# Reshaping a Minibinder's Interface with an NTF2-Family Protein

The target was a bacterial protein of the nuclear transport factor 2 family, or possibly one domain of it. Its site lay mostly along the N-terminal helix and an adjacent strand.

Target sequence: MQADEAAIVATLDTKYQAAVKANDAAGMAAILADDFILVTGRGKAFTKQDLLEQARTKATIYEKQDELEQKVRLYGNTAVVTALLWEKGVADGKPFDKKLWFSDTYVKTPAGWKYVFGQASLALPE

Starting binder, 77 residues: SEIEDLISQVERYIEAIEEKFRDDPNKRSYLRQLRRNFELVQEAVEELEGSGDEESEELIIEALQLLLDLLERLYNQ

The predicted pose of the binder on its target:
């Protein structure tokens, strides 16, 4: 319950961010739950289909999408990953380079662990 | 064992990436994240040795396979 579940959830979240960085919609879709929601620090909500479309259109081009200080906490069939996300790239022709704290909630399903909910905070100053 | 073989492959990729990208701080930084994932898997292997649980063994194999995929992608950048 145990180190094995923590290991798989941590590795899935690392793989998810790598898929985002690569605009790999298929890789993202394999990890996202069908009813997934991301809520940003400004309160905007994105569905699974919204995020997949952003990847398919390459709305953002990433140089960095790295998780710093990743931690996993297990609560039965639910897990919460927290990390400091360092993201850098270009969106809508505008460069960005920011760090923000986030949490990703995973749930264990018959098909494995799925990413069900993300909550991003506002970017850290500077 | 399959776990031992996968661990050996992970270790070989880590060494190869360290050599190939020794002067690339961005790739070394990402490698540190992958090493952290690997540390969690190694902790799980240690607990498995005490339990012998088949479900735990399957999860550990899956985590190692995911990690190998990430290492391979990093190495080929």
């Amino acid at each position: 319950m145990q180190a094995d579940e923590a290991a798989i959830v941590a590795t899935l979240d690392t793989k998810y961010q790598a898929a985002v960085k690569a605009n790999d919609a298929a890789g993202m879709a394999a990890i996202l739950a069908d009813d997934f929601i991301l809520v940003t620090g400004r309160g905007k909500a994105f569905t699974k289909q919204d995020l997949l479309e952003q990847a398919r259109t390459k709305a953002t081009i990433y140089e960095k999408q790295d998780e710093l200080e990743q931690k996993v906490r297990l609560y039965g069939n639910t897990a919460v990953v927290t990390a400091l996300l360092w993201e850098k790239g270009v969106a809508d022709g505008k460069p960005f380079d920011k760090k923000l704290w986030f949490s990703d909630t995973y749930v264990k399903t018959p098909a494995g662990w799925k990413y069900v909910f993300g909550q991003a905070s506002l970017a850290l100053p500077e | 064992s399959e776990i031992e073989d996968l661990i050996s492959q992970v270790e070989r990729y880590i060494e190869a990436i360290e050599e190939k990208f020794r002067d690339d701080p961005n790739k070394r930084s990402y490698l540190r994240q992958l090493r952290r994932n690997f540390e969690l898997v190694q902790e799980a292997v240690e607990e498995l040795e005490g339990s012998g649980d088949e479900e735990s063994e399957e999860l550990i194999i899956e985590a190692l396979q995911l990690l190998l995929d990430l290492l391979e992608r990093l190495y080929n950048q």

All structures and binding changes here came from computational prediction, and none was observed experimentally.

The binder met the site with its second and third helices. From the second, Gln33 and Asn37 hydrogen-bonded to the target's Thr14, while Leu40 and Ala44 covered the target's Ala7 and Ala3. The third ran along the target from Asp4 to Lys15. Each step was compared with the working design, the best sequence so far.

## 1. Positions 43 and 60

Within the binder, changing glutamate 43 to arginine and isoleucine 60 to methionine greatly decreased predicted affinity. Glu43 had grazed the target's Ala3, and Ile60 its Asp4. The variant could not be placed reliably, and neither substitution could be blamed individually.

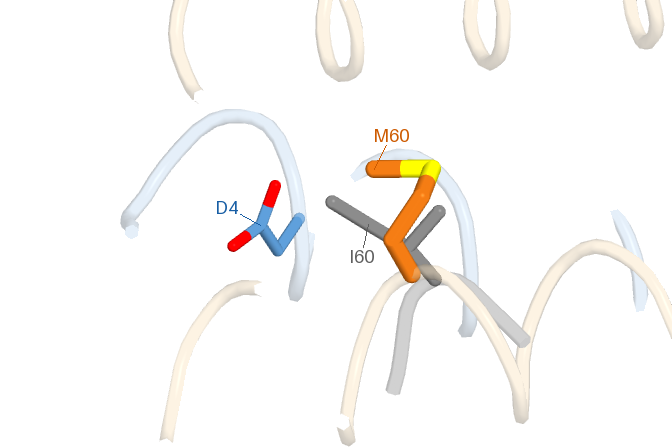
Isoleucine 60 to methionine beside target Asp4, with the old side chain gray, the new one orange and target residues blue. Throughout, dashed lines are the polar contacts of just the one model drawn; some don't hold up in repeat predictions, and the text doesn't count them.

## 2. Position 30

Relative to the working design, tyrosine 30 to phenylalanine sharply weakened the modelled association. Tyr30 had only brushed the target's Thr14, Ala18 and Asp66, yet removing its hydroxyl left the binding arrangement uncertain. That polar group may have suited the partly polar surroundings.

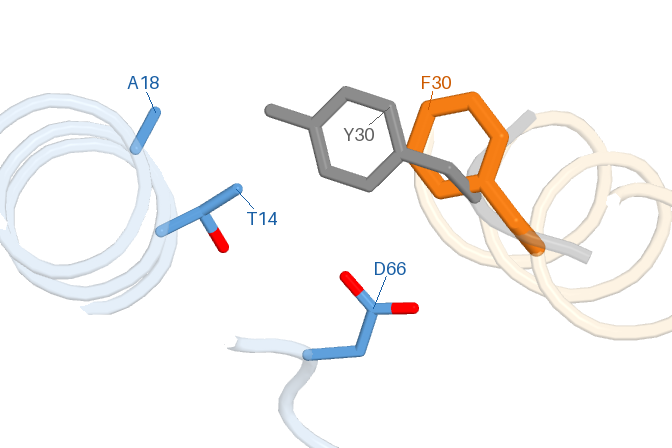
Tyrosine 30 to phenylalanine, overlaid on the earlier pose, with target Thr14, Ala18 and Asp66.

## 3. Position 70

Leucine 70 to phenylalanine was predicted to make a far poorer binder. Leu70 had rested against the target's Lys15, whose hydrocarbon stem offers a nonpolar surface. No dependable complex emerged, perhaps because a rigid ring fitted there less well.

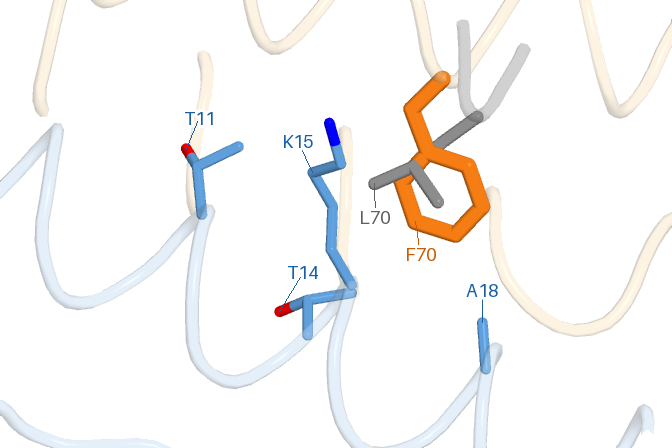
Leucine 70 to phenylalanine with target Thr11, Thr14, Lys15 and Ala18.

## 4. Position 63

With alanine 63 changed to phenylalanine, computed binding deteriorated badly. Ala63 had nestled against the target's Ile8, and the variant found no clear placement. A methyl group lets helices approach closely, so the ring probably lacked room.

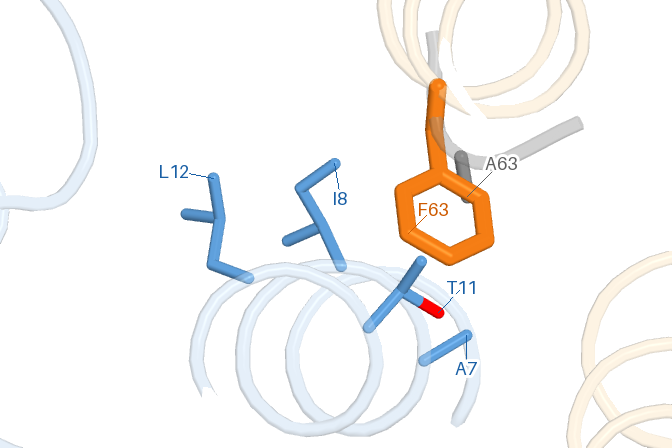
Alanine 63 to phenylalanine, overlaid on the earlier pose, with target Ala7, Ile8, Thr11 and Leu12.

## 5. Position 30

The tyrosine 30 to leucine variant was expected to be much less able to bind. Its position on the target was unresolved. Like phenylalanine, leucine lacks a hydroxyl, though Tyr30's faint contacts did not explain so large a loss.

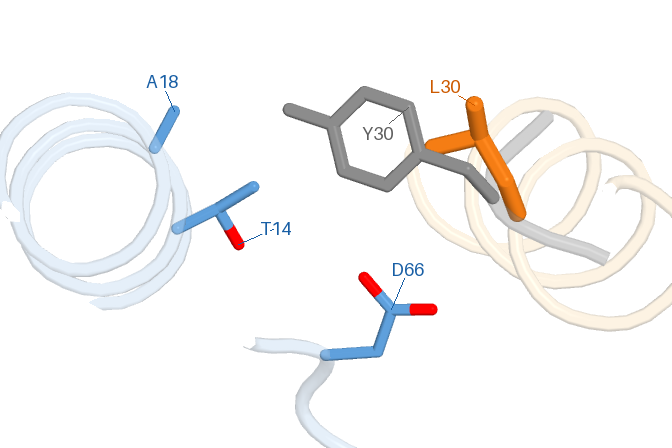
Tyrosine 30 to leucine, overlaid on the earlier pose, with target Thr14, Ala18 and Asp66.

## 6. Position 66

Changing leucine 66 to glutamate seemed to hurt predicted binding severely. Leu66 had lain against the target's Thr11, Leu12 and Lys15, whereas the variant had no trustworthy fit. Glutamate can pair with lysine, but burying its charge on this largely nonpolar patch probably cost too much.

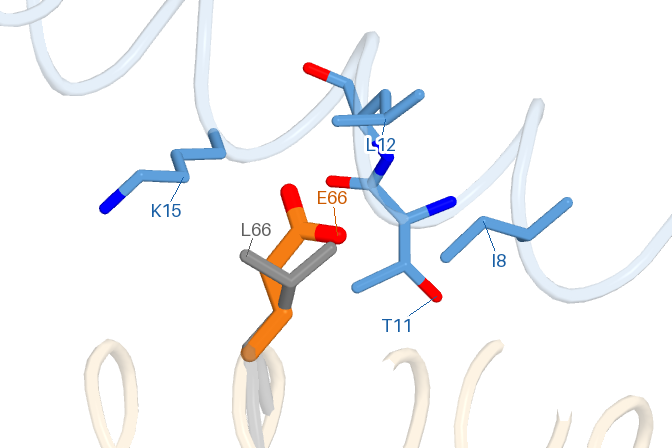
Leucine 66 to glutamate, overlaid on the earlier pose, with target Ile8, Thr11, Leu12 and Lys15.

## 7. Positions 63 and 69

Together, alanine 63 to tyrosine and aspartate 69 to glycine greatly lowered computed affinity, leaving the complex ill defined. The first put bulk beside the target's Ile8. The second removed a salt bridge to its Lys15 and introduced a poor helix former. Either could have contributed.

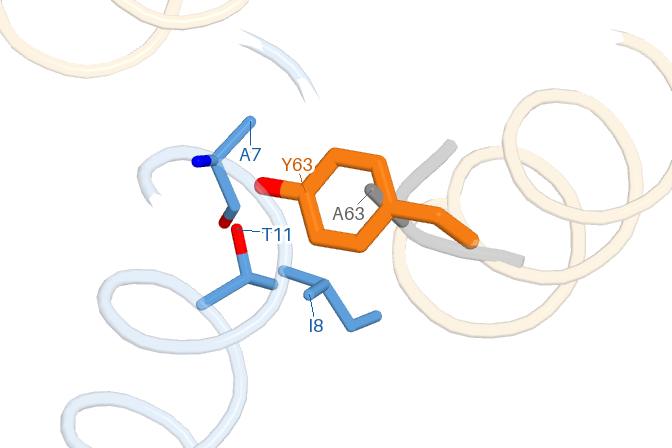
Alanine 63 to tyrosine, overlaid on the earlier pose, with target Ala7, Ile8 and Thr11.

## 8. Positions 55 and 67

Glutamate 55 to arginine with leucine 67 to valine markedly weakened the predicted association, and no convincing arrangement remained. Glu55 had sat near the target's like-charged Glu5 while forming a salt bridge with its Lys108, so arginine might have traded one repulsion for another. Leu67 had just skimmed the target's Thr11. The two effects could not be separated.

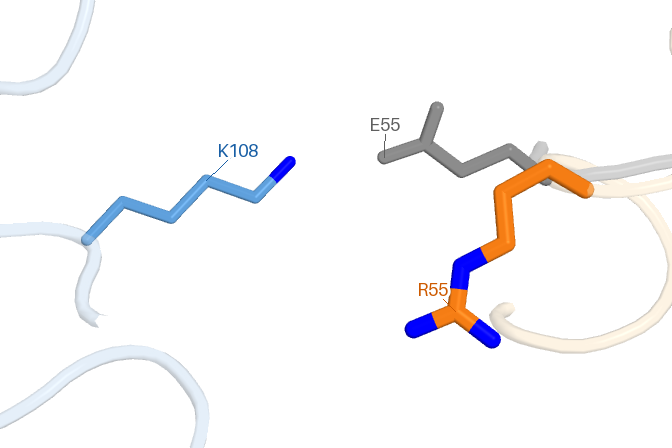
Glutamate 55 to arginine, overlaid on the earlier pose, with target Lys108.

## 9. Position 63

Alanine 63 to tyrosine alone was predicted to leave a much poorer binder, with no reliable placement. This substitution therefore needed no help from Gly69 to do damage. As with phenylalanine, crowding near the target's Ile8 was the likely cause.

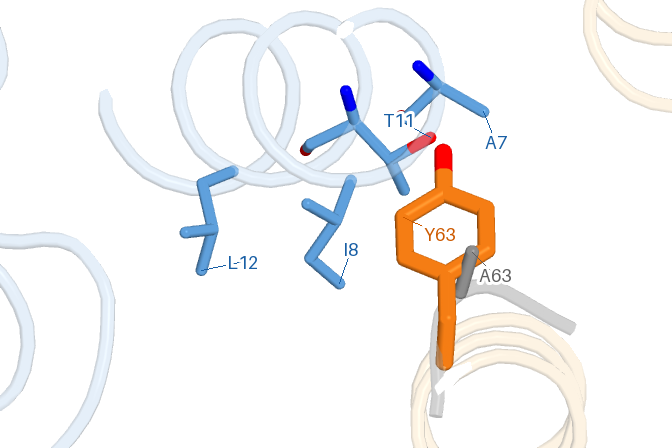
Alanine 63 to tyrosine, overlaid on the earlier pose, with target Ala7, Ile8, Thr11 and Leu12.

## 10. Position 43

After glutamate 43 became lysine, modelled binding fell steeply and the binder's orientation was uncertain. As in step 1, a positive charge had replaced a negative one. Glu43's marginal contact with the target's Ala3 offered no explanation.

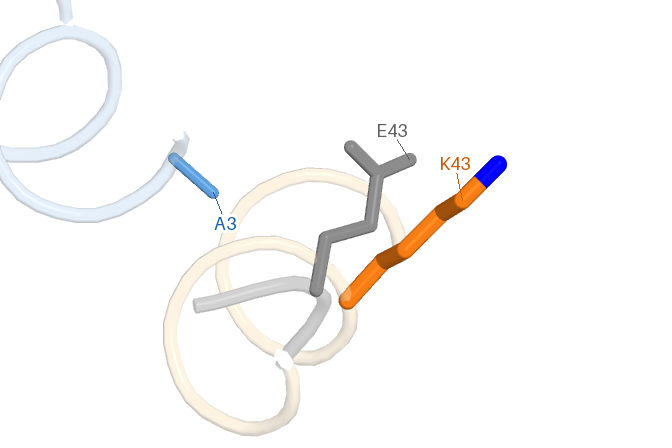
Glutamate 43 to lysine, overlaid on the earlier pose, with target Ala3.

## 11. Position 70

The leucine 70 to lysine variant was expected to bind far less well. No secure fit was found. Lysine may have been repelled by the target's Lys15, but since neutral phenylalanine also fared badly, losing leucine's shape was a plausible shared cause.

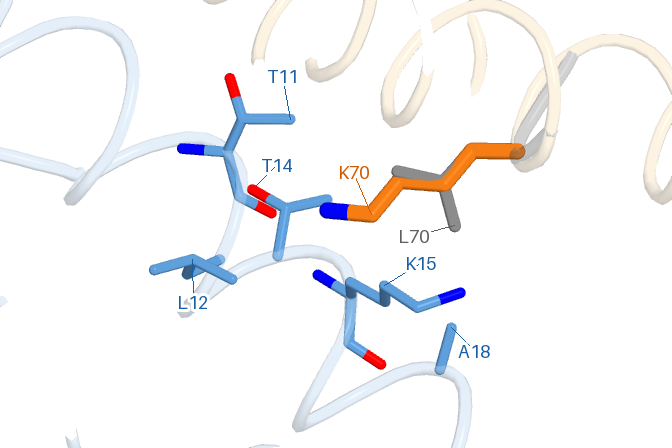
Leucine 70 to lysine, overlaid on the earlier pose, with target Thr11, Leu12, Thr14, Lys15 and Ala18.

## 12. Positions 62 and 63

Glutamate 62 to proline with alanine 63 to valine appeared to hurt computed binding heavily. Both original residues had leaned on the target's Ile8, and the variant's contacts could not be established. Proline may have disrupted the helix, or valine may have crowded the interface.

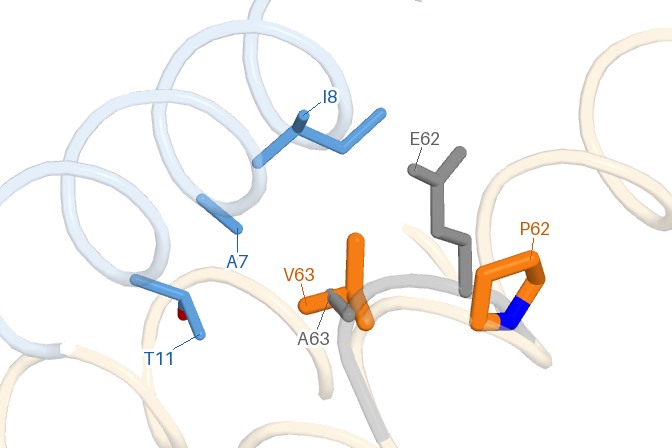
Alanine 63 to valine and glutamate 62 to proline, with target Ala7, Ile8 and Thr11.

## 13. Position 43

Changing glutamate 43 to tyrosine greatly reduced predicted affinity and gave no well-defined complex. Tyrosine is neutral, so added positive charge could not account for every loss here. Glutamate itself may have mattered, for reasons its light touch on the target's Ala3 did not reveal.

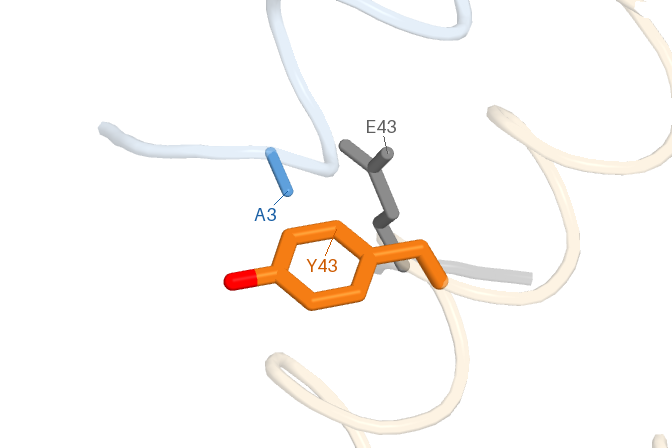
Glutamate 43 to tyrosine, overlaid on the earlier pose, with target Ala3.

## 14. Position 41

Relative to the working design, valine 41 to isoleucine strengthened the modelled association. Val41 had scarcely reached the target's Ala7, whereas Ile41 sat against it. One extra carbon probably closed a small gap while preserving the branched, nonpolar character. Elsewhere, the binder's Glu55 lost both its salt bridge with the target's Lys108 and its unfavorable closeness to Glu5. This variant became the working design.

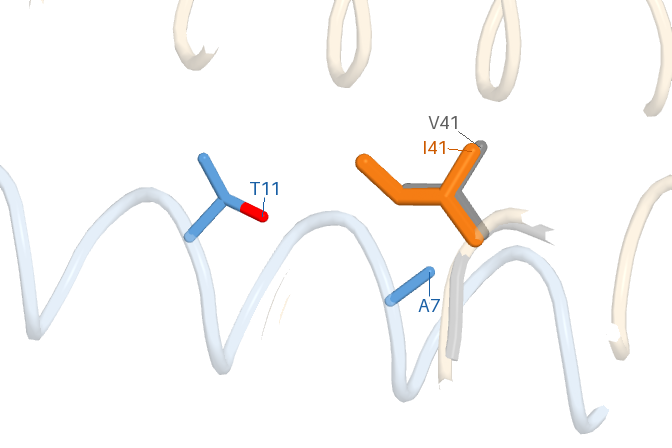
Valine 41 to isoleucine with target Ala7 and Thr11.

## 15. Positions 29 and 62

Against the new working design, serine 29 to glutamate with glutamate 62 to isoleucine was predicted to make a far poorer binder. Ser29 had made no lasting target contact, while Glu62 had lain against the target's Ile8. Isoleucine might seem a natural partner for that residue, but the variant could not be positioned dependably, and the responsible substitution remained unknown.

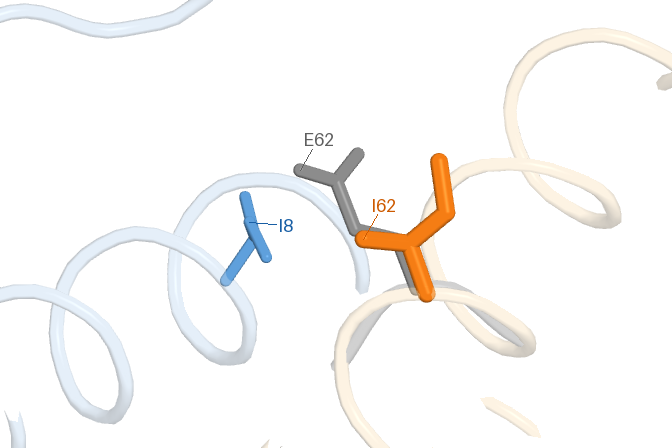
Glutamate 62 to isoleucine, overlaid on the earlier pose, with target Ile8.

## 16. Positions 37 and 44

With asparagine 37 to glutamine and alanine 44 to valine, computed binding deteriorated sharply and no credible placement survived. Asn37 had hydrogen-bonded to the target's Thr14 and Gln70, and Ala44 had fitted against its Ala3 and Asp4. The longer amide may have overshot its partners, or valine may have held the helices apart.

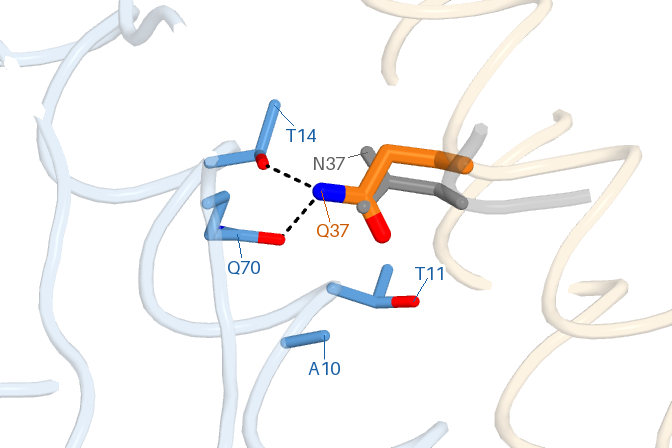
Asparagine 37 to glutamine with target Ala10, Thr11, Thr14 and Gln70.

## 17. Positions 59 and 66

The variant combining leucine 59 to asparagine and leucine 66 to isoleucine was expected to be better able to bind. Leu59 had pressed against the target's acidic Asp4 and Glu5. Asn59 instead hydrogen-bonded to Asp4 and lay against both it and Ile8, plausibly a better match for this polar spot. Ile66 stayed on the target's Thr11 and Lys15 but gave up Leu12; unlike glutamate, it kept the position nonpolar.

Elsewhere, the binder's Ile60 settled against the target's Asp4, Glu55 regained its former neighbors, and Asp69 lost its salt bridge to Lys15. Neither substitution could claim the gain alone, and both were kept.

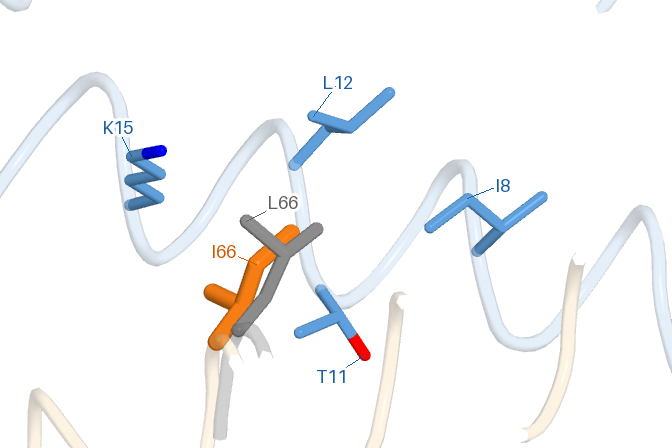
Leucine 66 to isoleucine with target Ile8, Thr11, Leu12 and Lys15.

## The final design

The best design carried Ile41, Asn59 and Ile66. It was predicted to bind far better than the starting sequence, with a confidently modelled interface, although Ile41's contact with the target's Ala7 was no longer prominent.

Final binder: SEIEDLISQVERYIEAIEEKFRDDPNKRSYLRQLRRNFELIQEAVEELEGSGDEESEENIIEALQILLDLLERLYNQ

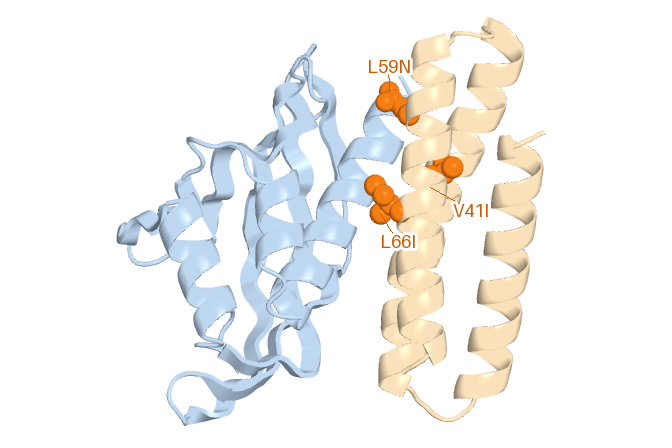
The final complex, with the target pale blue, the binder pale orange and side chains differing from the start as orange spheres.

## What this target wanted

The predictions favored a close fit along the target's first helix, anchored by short polar contacts. The binder's Gln33 and Asn37 supplied amides for the target's Thr14, Glu67 and Gln70. Ser56 and Asn59 hydrogen-bonded to the target's Asp4, and Glu47 to the backbone of Ala3.

For packing, the predictions favored alanine at binder positions 44 and 63, with the clearest evidence at 63. Medium aliphatic side chains suited 40 and 41 by the target's Ala7, 60 by Asp4, and 66 and 70 by Lys15. Salt bridges seemed less essential, since each predicted gain coincided with losing one.

The predictions argued against aromatic rings at binder positions 63 and 70, glutamate at 66 and lysine at 70. They also favored keeping Tyr30 and Glu43, where every replacement tried brought a large computed loss despite their slight contact with the target.